The target is an AraC-type arabinose-binding/dimerisation domain-containing protein from Lachnospiraceae.

Target sequence: MNYKSVHLNEVLTIDEIFSVHYFEYMSDFSFPGESHDFWEFLCVDKGEVNVFADELFHSLKKGDVIFHKPNEFHNVKSNGMIAPNLVVISFACNSPAMSFFEKKVLQISEPERILLAQIIQEAGHVFSGRLDDPYQEQLIRADSPRFAGEQLIKIYLQQFLIQMIRHYMVHAAPLAPPPN

Starting minibinder: VTAEDADDDDITRLFKRAFREQGIDPDDFRIEAQRTPNGEHYVLYATDRDTNEIRYDAFFRRGKPRFVFNDKDTGDRFVAEIPGDIDDVEFRRV

The two are predicted to dock like this:
């Protein structure tokens, strides 16, 4: 038998990550904002939070996800009432498919929530330090990481992005467009 | 003064003017404003004192200068691009 292979193409590739955070903020937390030349997303795991994405204001609640494209201004402000728990992940990705995430507030489903939890758990083993330090400027590798932990983070993050896109493409009624 | 040269007081004046041109007294709201440390971005939140919910939000960007003011209740959005003196801008409904 003379077996022949099929090359598997990749649509989304994550090469670098900058931060992996799980924040538990007070109801009066406020961060005036920043911009950077890489992607970031914020998912509300608990509570509520207000954000600007460039000139667009969003009030987010549990299950909401927003992506910030490279160089987009973004901030974070508690609403004074309901303290937020947030997943915040920053990464480099040059794939054209990332344009799907621009100017949208998306809803996470249970499979994607599980992927985010797995990313956070794996990052705790792969990187040293705390995942709730907003002033950390660099991820530092742990001394004795579990086998292929970095690769597993990459796999989960790519799977998360792909599943988010697929969820909205197959039967998508898109989220309401941003205001004019 | 141009957007490049505007200080915090100039930007505050721009926000207040946007309110007043829409017939809104900013003193009727709890106002919170913030800027980035590098002064590139300013944001403003106007909270209704009775409901404790944000009624208006505003945004100013210094580079390729642009101002946006939003009424959350009506969905009205007002925009100004600022090629010159920030005191001479016109706000356009979008």
């Amino acid at each position: 038998m003379n077996y022949k292979s099929v090359h598997l193409n990749e649509v989304l590739t994550i090469d670098e990550i900058f931060s992996v955070h799980y924040f538990e903020y007070m109801s009066d937390f406020s961060f005036p904002g920043e911009s950077h030349d890489f992607w970031e997303f914020l998912c509300v795991d608990k509570g509520e939070v207000n954000v600007f994405a460039d000139e667009l204001f969003h009030s987010l609640k549990k299950g909401d996800v927003i992506f910030h494209k490279p160089n987009e201004f973004h901030n974070v402000k508690s609403n004074g009432m309901i303290a937020p728990n947030l997943v915040v992940i920053s990464f480099a990705c040059n794939s054209p498919a990332m344009s799907f995430f621009e100017k949208k507030v998306l809803q996470i489903s249970e499979p994607e929530r599980i992927l985010l939890a797995q990313i956070i758990q794996e990052a705790g083993h792969v990187f040293s330090g705390r995942l709730d330090d907003p002033y950390q400027e660099q991820l530092i590798r742990a001394d004795s990481p579990r086998f292929a932990g970095e690769q597993l983070i990459k796999i989960y993050l790519q799977q998360f992005l792909i599943q988010m896109i697929r969820h909205y493409m197959v039967h998508a009624a898109p989220l309401a467009p941003p205001p004019n | 003064v141009t957007a490049e040269d505007a200080d915090d007081d100039d930007i505050t004046r721009l926000f207040k003017r946007a309110f007043r041109e829409q017939g809104i007294d900013p003193d009727d709201f709890r106002i919170e404003a913030q800027r980035t440390p590098n002064g590139e971005h300013y944001v403003l939140y106007a909270t209704d004192r009775d409901t404790n919910e944000i009624r208006y939000d505003a945004f100013f960007r210094r580079g390729k200068p642009r101002f946006v003011f939003n009424d959350k209740d009506t969905g009205d959005r007002f925009v100004a691009e600022i090629p010159g003196d920030i005191d001479d801008v016109e706000f356009r409904r979008v």

Every structure and effect described here is a prediction, and none rests on a binding experiment.

## Mutant 1

With V68→N + R77→W + V94→R, predicted binding is greatly reduced. Binder R77 and R66 both lose their salt bridges to target E55, and W77 lies against target L56 instead. Binder N68 still touches target E55, while position 94 stays off the interface. The lost charge pairing may matter, but the mutations cannot be judged separately.

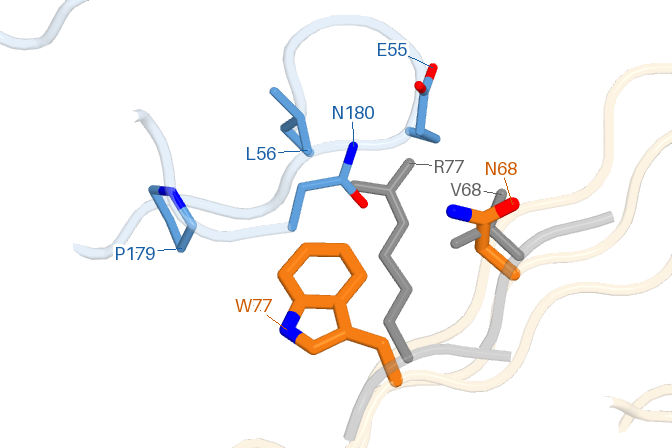
R77→W and V68→N near target E55 and L56, with old side chains gray, new ones orange and target residues blue. The close-ups each come from a single predicted structure, whose polar contacts are dashed; a bond that most other predictions lack is treated as absent in the text.

## Mutant 2

R77→Y alone makes the modelled interface deteriorate sharply. The arginine reached target E55 and paired with its charge, whereas tyrosine finds no lasting partner. An uncharged ring seems a poor substitute in this setting.

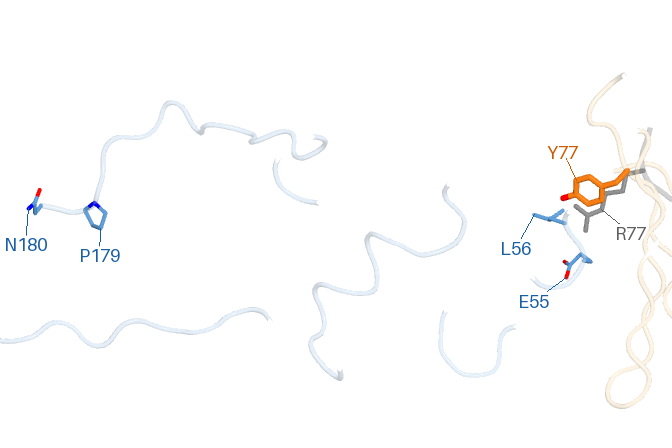
R77→Y beside target E55 and L56.

## Mutant 3

Predicted binding falls steeply with N70→Q. This strand residue goes from grazing target E55 to grazing target F57. The binder also shifts, parting its T36 from target G33 and its R77 from snug contact with target E55, so one extra methylene appears to disturb the wider fit.

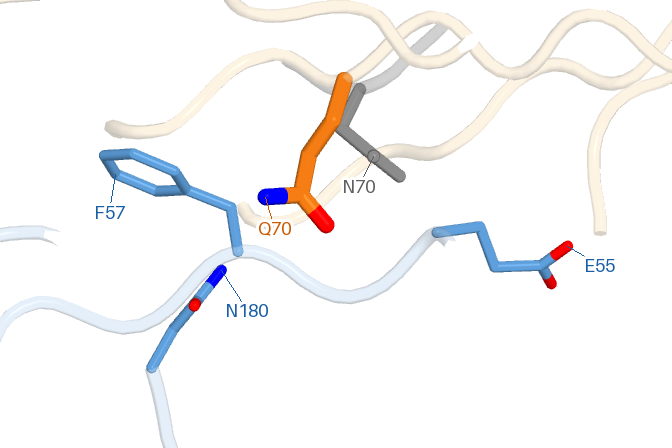
N70→Q with target E55 and F57.

## Mutant 4

Q34→F + R35→K + D57→A improves the modelled interface, and this becomes the best design so far. On the binder's first strand, F34 trades a hydrogen bond to target S30 for packing against target S30 and P32, while K35 remains peripheral. Binder A57 keeps the contacts with target F52 and F57 without placing a charge against their rings. Either nonpolar replacement could explain the gain.

Binder N70 now rests on target F57. Binder R77 moves from target E55 to L56, so its salt bridge is dispensable here.

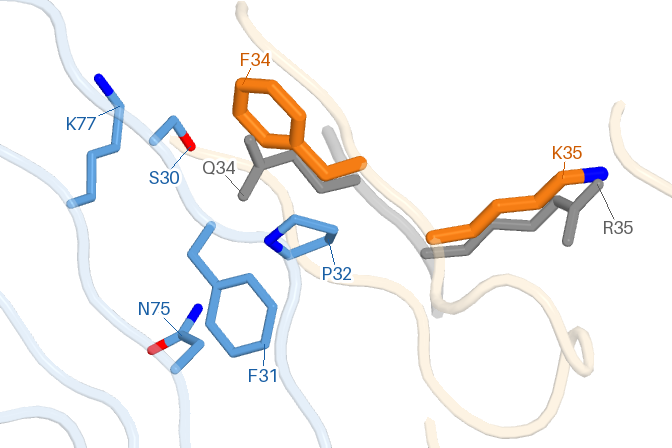
Q34→F and R35→K near target S30, P32 and K77.

## Mutant 5

F34→H + T51→I + N52→M greatly reduces predicted binding, leaving no reliable placement for the binder. Its F34 had covered target S30 and P32, and its loop residues 51 and 52 lay by target M81. Histidine may be too polar at 34, though the loop changes could equally be responsible.

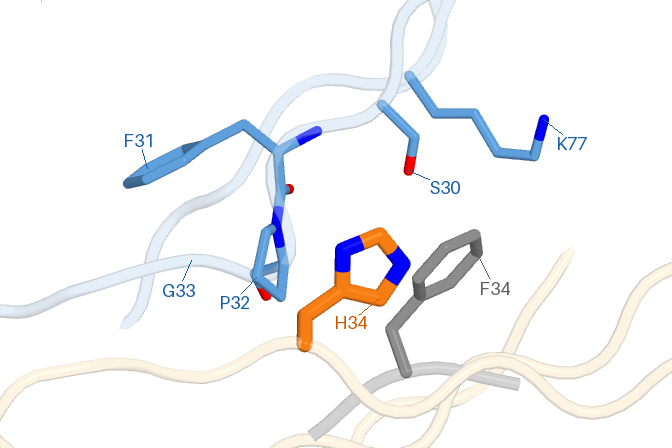
F34→H, overlaid on the earlier pose, near target S30 and P32.

## Mutant 6

The modelled interface deteriorates badly with Y45→H + A58→G + F59→D, and the binding orientation becomes uncertain. Binder Y45 and F59 had together covered target F52, F57 and F73. Smaller, more polar side chains probably suit these rings poorly, and glycine may loosen the binder's third strand.

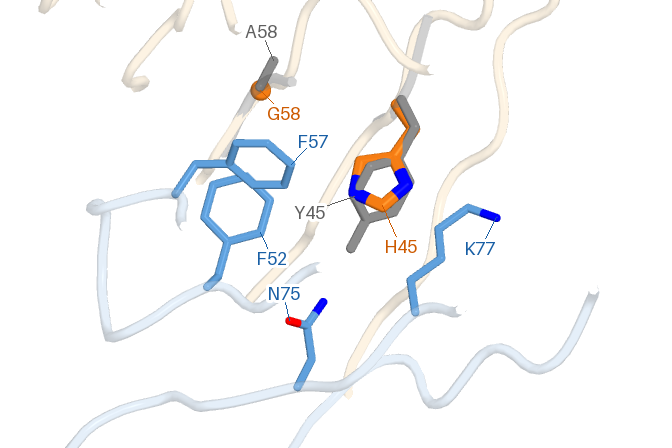
Y45→H and A58→G, overlaid on the earlier pose, by target F52, F57, N75 and K77.

## Mutant 7

For E32→M + F34→L + I54→V, predicted binding is reduced. Binder M32 touches target K77 but cannot form glutamate's salt bridge. Binder L34 keeps target P32 but loses S30, and the shorter V54 keeps target F57 but loses N50 and K77. Each mutation gives something up, so the cost may be shared.

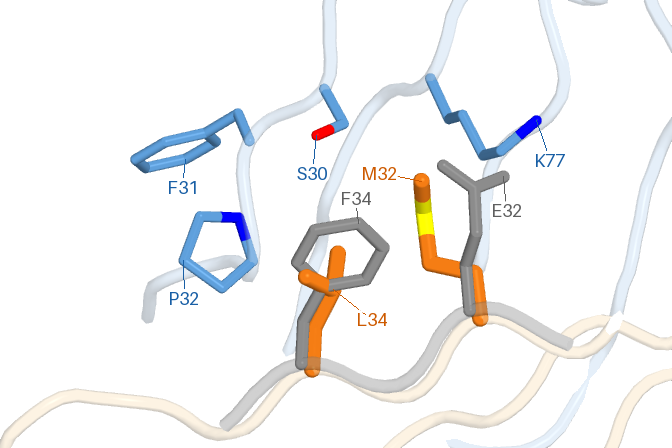
F34→L and E32→M near target S30, P32 and K77.

## Mutant 8

H41→N + I54→L + R77→E brings a large drop in predicted binding. Binder N41 still meets target F73, but L54 loses target K77. Binder E77 leaves target L56 and sits near target E55, where like charges may repel. Binder T36 and Y45 also lose contacts, despite a new salt bridge from binder R61 to target D54.

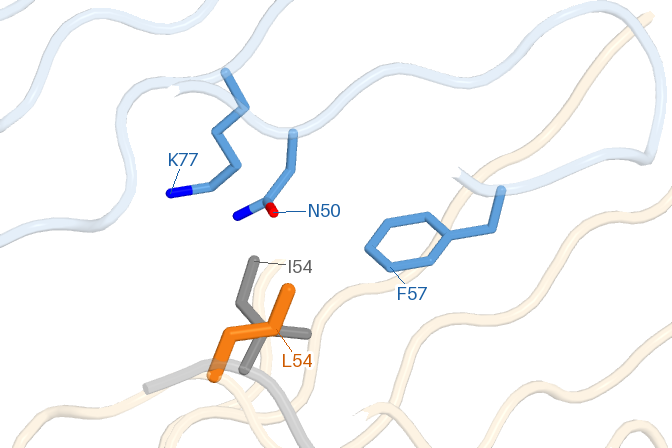
I54→L among target N50, F57 and K77.

## Mutant 9

The modelled interface deteriorates with K35→R + Y45→W + E53→I. Binder W45 keeps tyrosine's packing partners and adds target N50, but loses the hydrogen bond to target N75. Its bulk may also explain why binder I54 leaves target F57. Binder R35 and I53 only brush the target, and the return of binder R77's salt bridge to target E55 does not compensate.

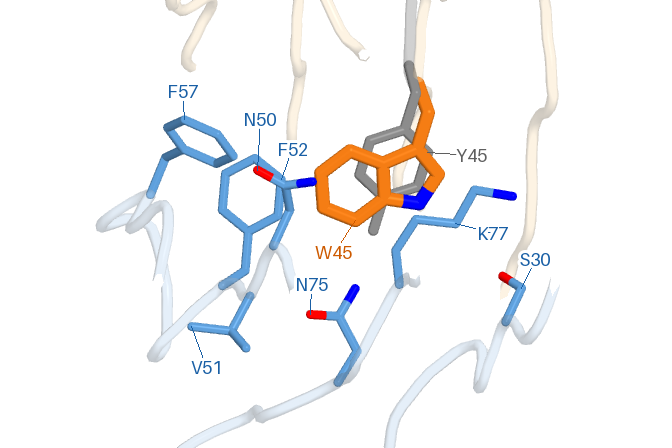
Y45→W with target N50, F52, F57, N75 and K77.

## Mutant 10

After E32→K + K35→L + N70→F, predicted binding is far weaker and no dependable complex emerges. Binder E32 had paired with target K77, which a lysine would be expected to repel. A bulky ring at binder position 70 might also crowd target F57, though neither effect is isolated.

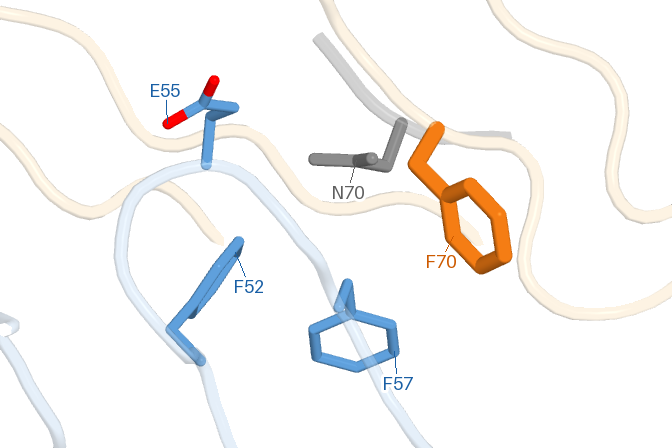
N70→F near target F52, E55 and F57.

## Mutant 11

Y45→E severely reduces predicted binding. On the binder's second strand, glutamate gains a salt bridge to target K77 and still touches target F57, but loses target F52 and the hydrogen bond to target N75. Charge pairing apparently cannot replace a ring that both packs and hydrogen-bonds.

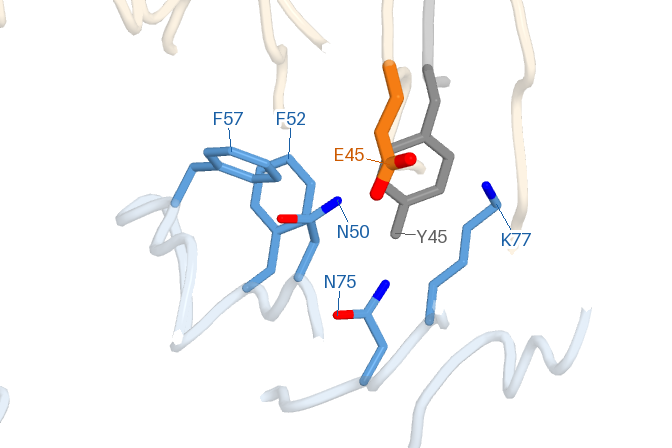
Y45→E among target F52, F57, N75 and K77.

## Mutant 12

With F59→N, the modelled interface deteriorates markedly. Asparagine still meets target F52 and F73 and hydrogen-bonds to the backbone of target D54, but no longer lies against target E55. Binder F34 also loses target S30. A small polar amide probably covers this aromatic patch too poorly.

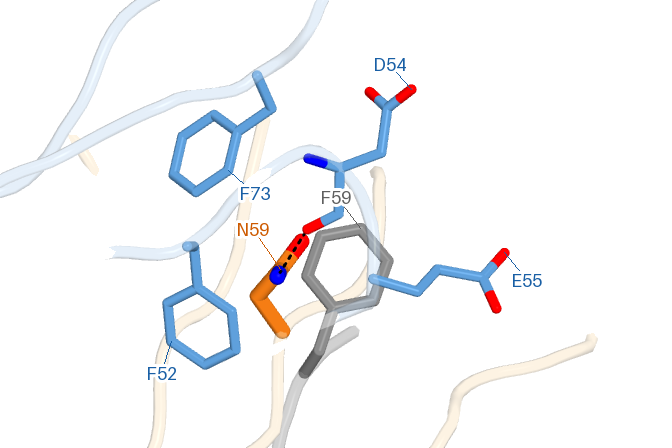
F59→N with target F52, D54, E55 and F73.

## Mutant 13

Predicted binding drops sharply with Y45→V, and the binder has no well-defined position. Valine suits a strand, but it lacks the hydroxyl for target N75 and probably the reach for target F57 and K77. Being nonpolar seems insufficient here.

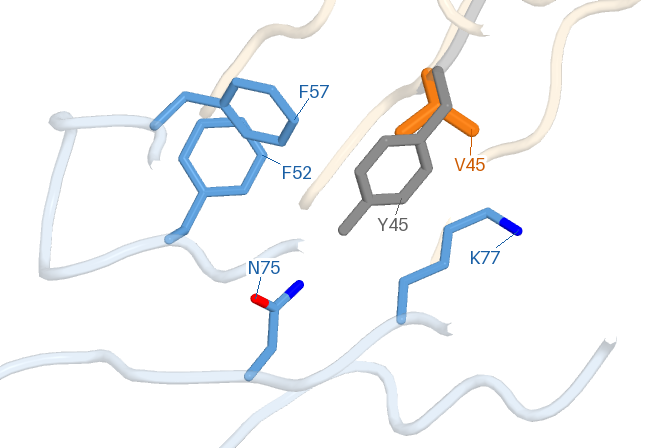
Y45→V, overlaid on the earlier pose, near target F52, F57, N75 and K77.

## Mutant 14

F59→P leaves predicted binding much reduced. Proline keeps target F52 and E55 but loses D54 and F73, and its missing backbone NH may disrupt the binder's sheet. A new hydrogen bond from binder N70 to the backbone of target F57 does not make up the loss.

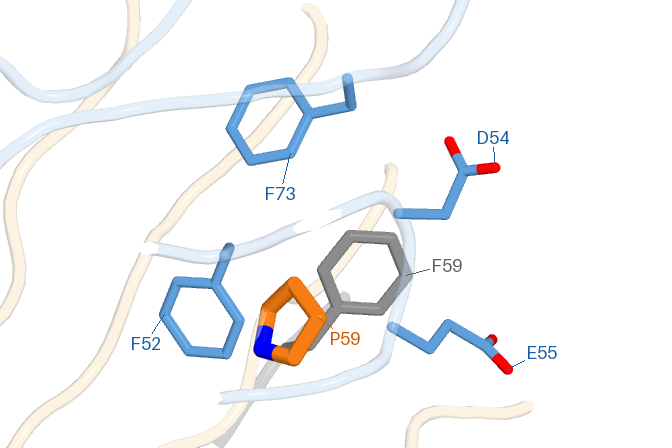
F59→P beside target F52, D54, E55 and F73.

## Mutant 15

The modelled interface deteriorates greatly with N52→T + I54→V + R66→H. Binder T52 preserves the contact with target M81, but V54 again loses target N50 and K77. Binder H66 touches target E55 without forming a salt bridge, probably because histidine is shorter than arginine and mostly uncharged. Either loss could contribute.

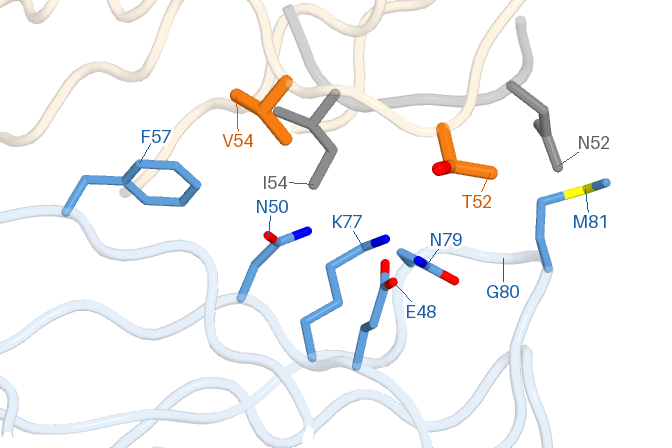
I54→V and N52→T near target N50, F57, K77 and M81.

## Mutant 16

E53→D leaves predicted binding essentially unchanged, and the mutation is not kept. The shorter loop side chain slips away from target M81, suggesting that this contact contributes little.

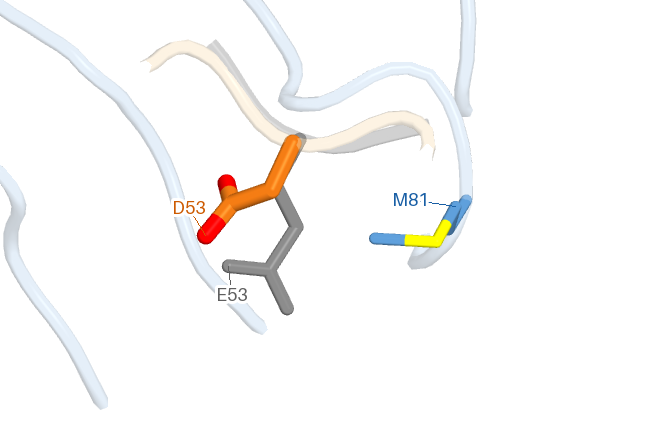
E53→D near target M81.

## Mutant 17

Predicted binding is improved by F59→L, which joins the mutations of mutant 4 in the best design so far. Leucine gives up target D54 but holds target F52, E55 and F73, while binder T36 and V43 both gain contact with target P32. Unlike asparagine or proline, leucine offers a sizeable nonpolar surface, and its smaller bulk than phenylalanine may let the sheet settle closer.

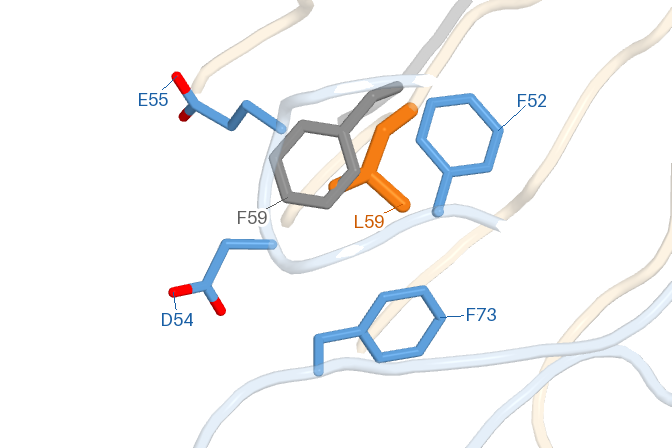
F59→L with target F52, D54, E55 and F73.

## Mutant 18

Y45→E, now alongside binder L59, again makes the modelled interface deteriorate sharply. The salt bridge to target K77 forms, but the contact with target F57 and the hydrogen bond to target N75 disappear. Binder V43 also loses target P32. Tyrosine is preferred in both backgrounds.

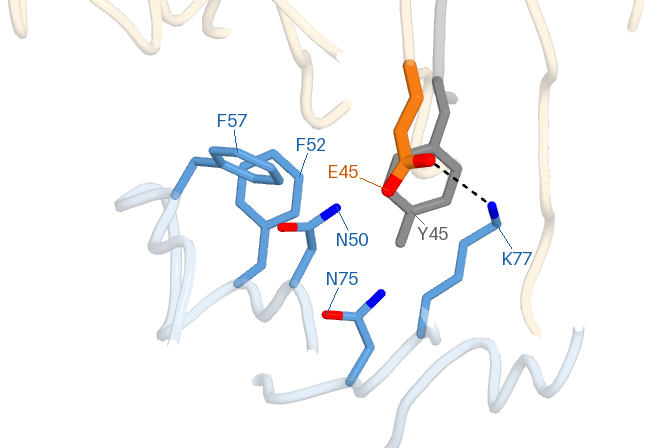
Y45→E near target F57, N75 and K77.

## What the predictions favor

The best design overall is mutant 17, carrying Q34→F + R35→K + D57→A + F59→L. Its interface is modelled with confidence, and its predicted binding is greatly improved over the start.

Final sequence: VTAEDADDDDITRLFKRAFREQGIDPDDFRIEAFKTPNGEHYVLYATDRDTNEIRYAALFRRGKPRFVFNDKDTGDRFVAEIPGDIDDVEFRRV

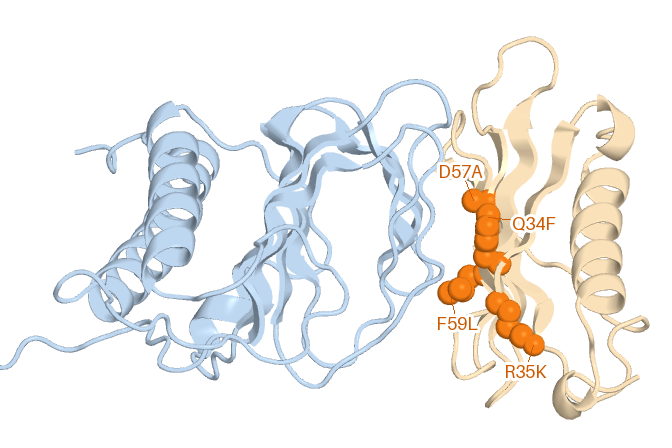
The final complex, with the target pale blue, the binder pale orange and side chains that differ from the start as orange spheres.

The predictions favor a binder sheet that lays nonpolar side chains over target P32, F52, F57 and F73. The clearest preferences are binder Y45, which packs while hydrogen-bonding to target N75, and a mid-sized hydrophobic leucine at 59. Binder F34 against target P32, a small A57 against the target's rings and I54 reaching target K77 also appear suitable, although these were only changed in combinations. Binder T36, H41 and V43 complete the cover of target F73.

Around this patch, the favored design pairs binder E32 with target K77 and binder R66 with target E55, and retains N70 and R77. The changes to avoid are shrinking or charging binder position 45, placing a polar residue or proline at 59, lengthening 70, and putting an aromatic ring at 77. In these models, a new salt bridge or hydrogen bond does not repay lost packing on the target's aromatic patch.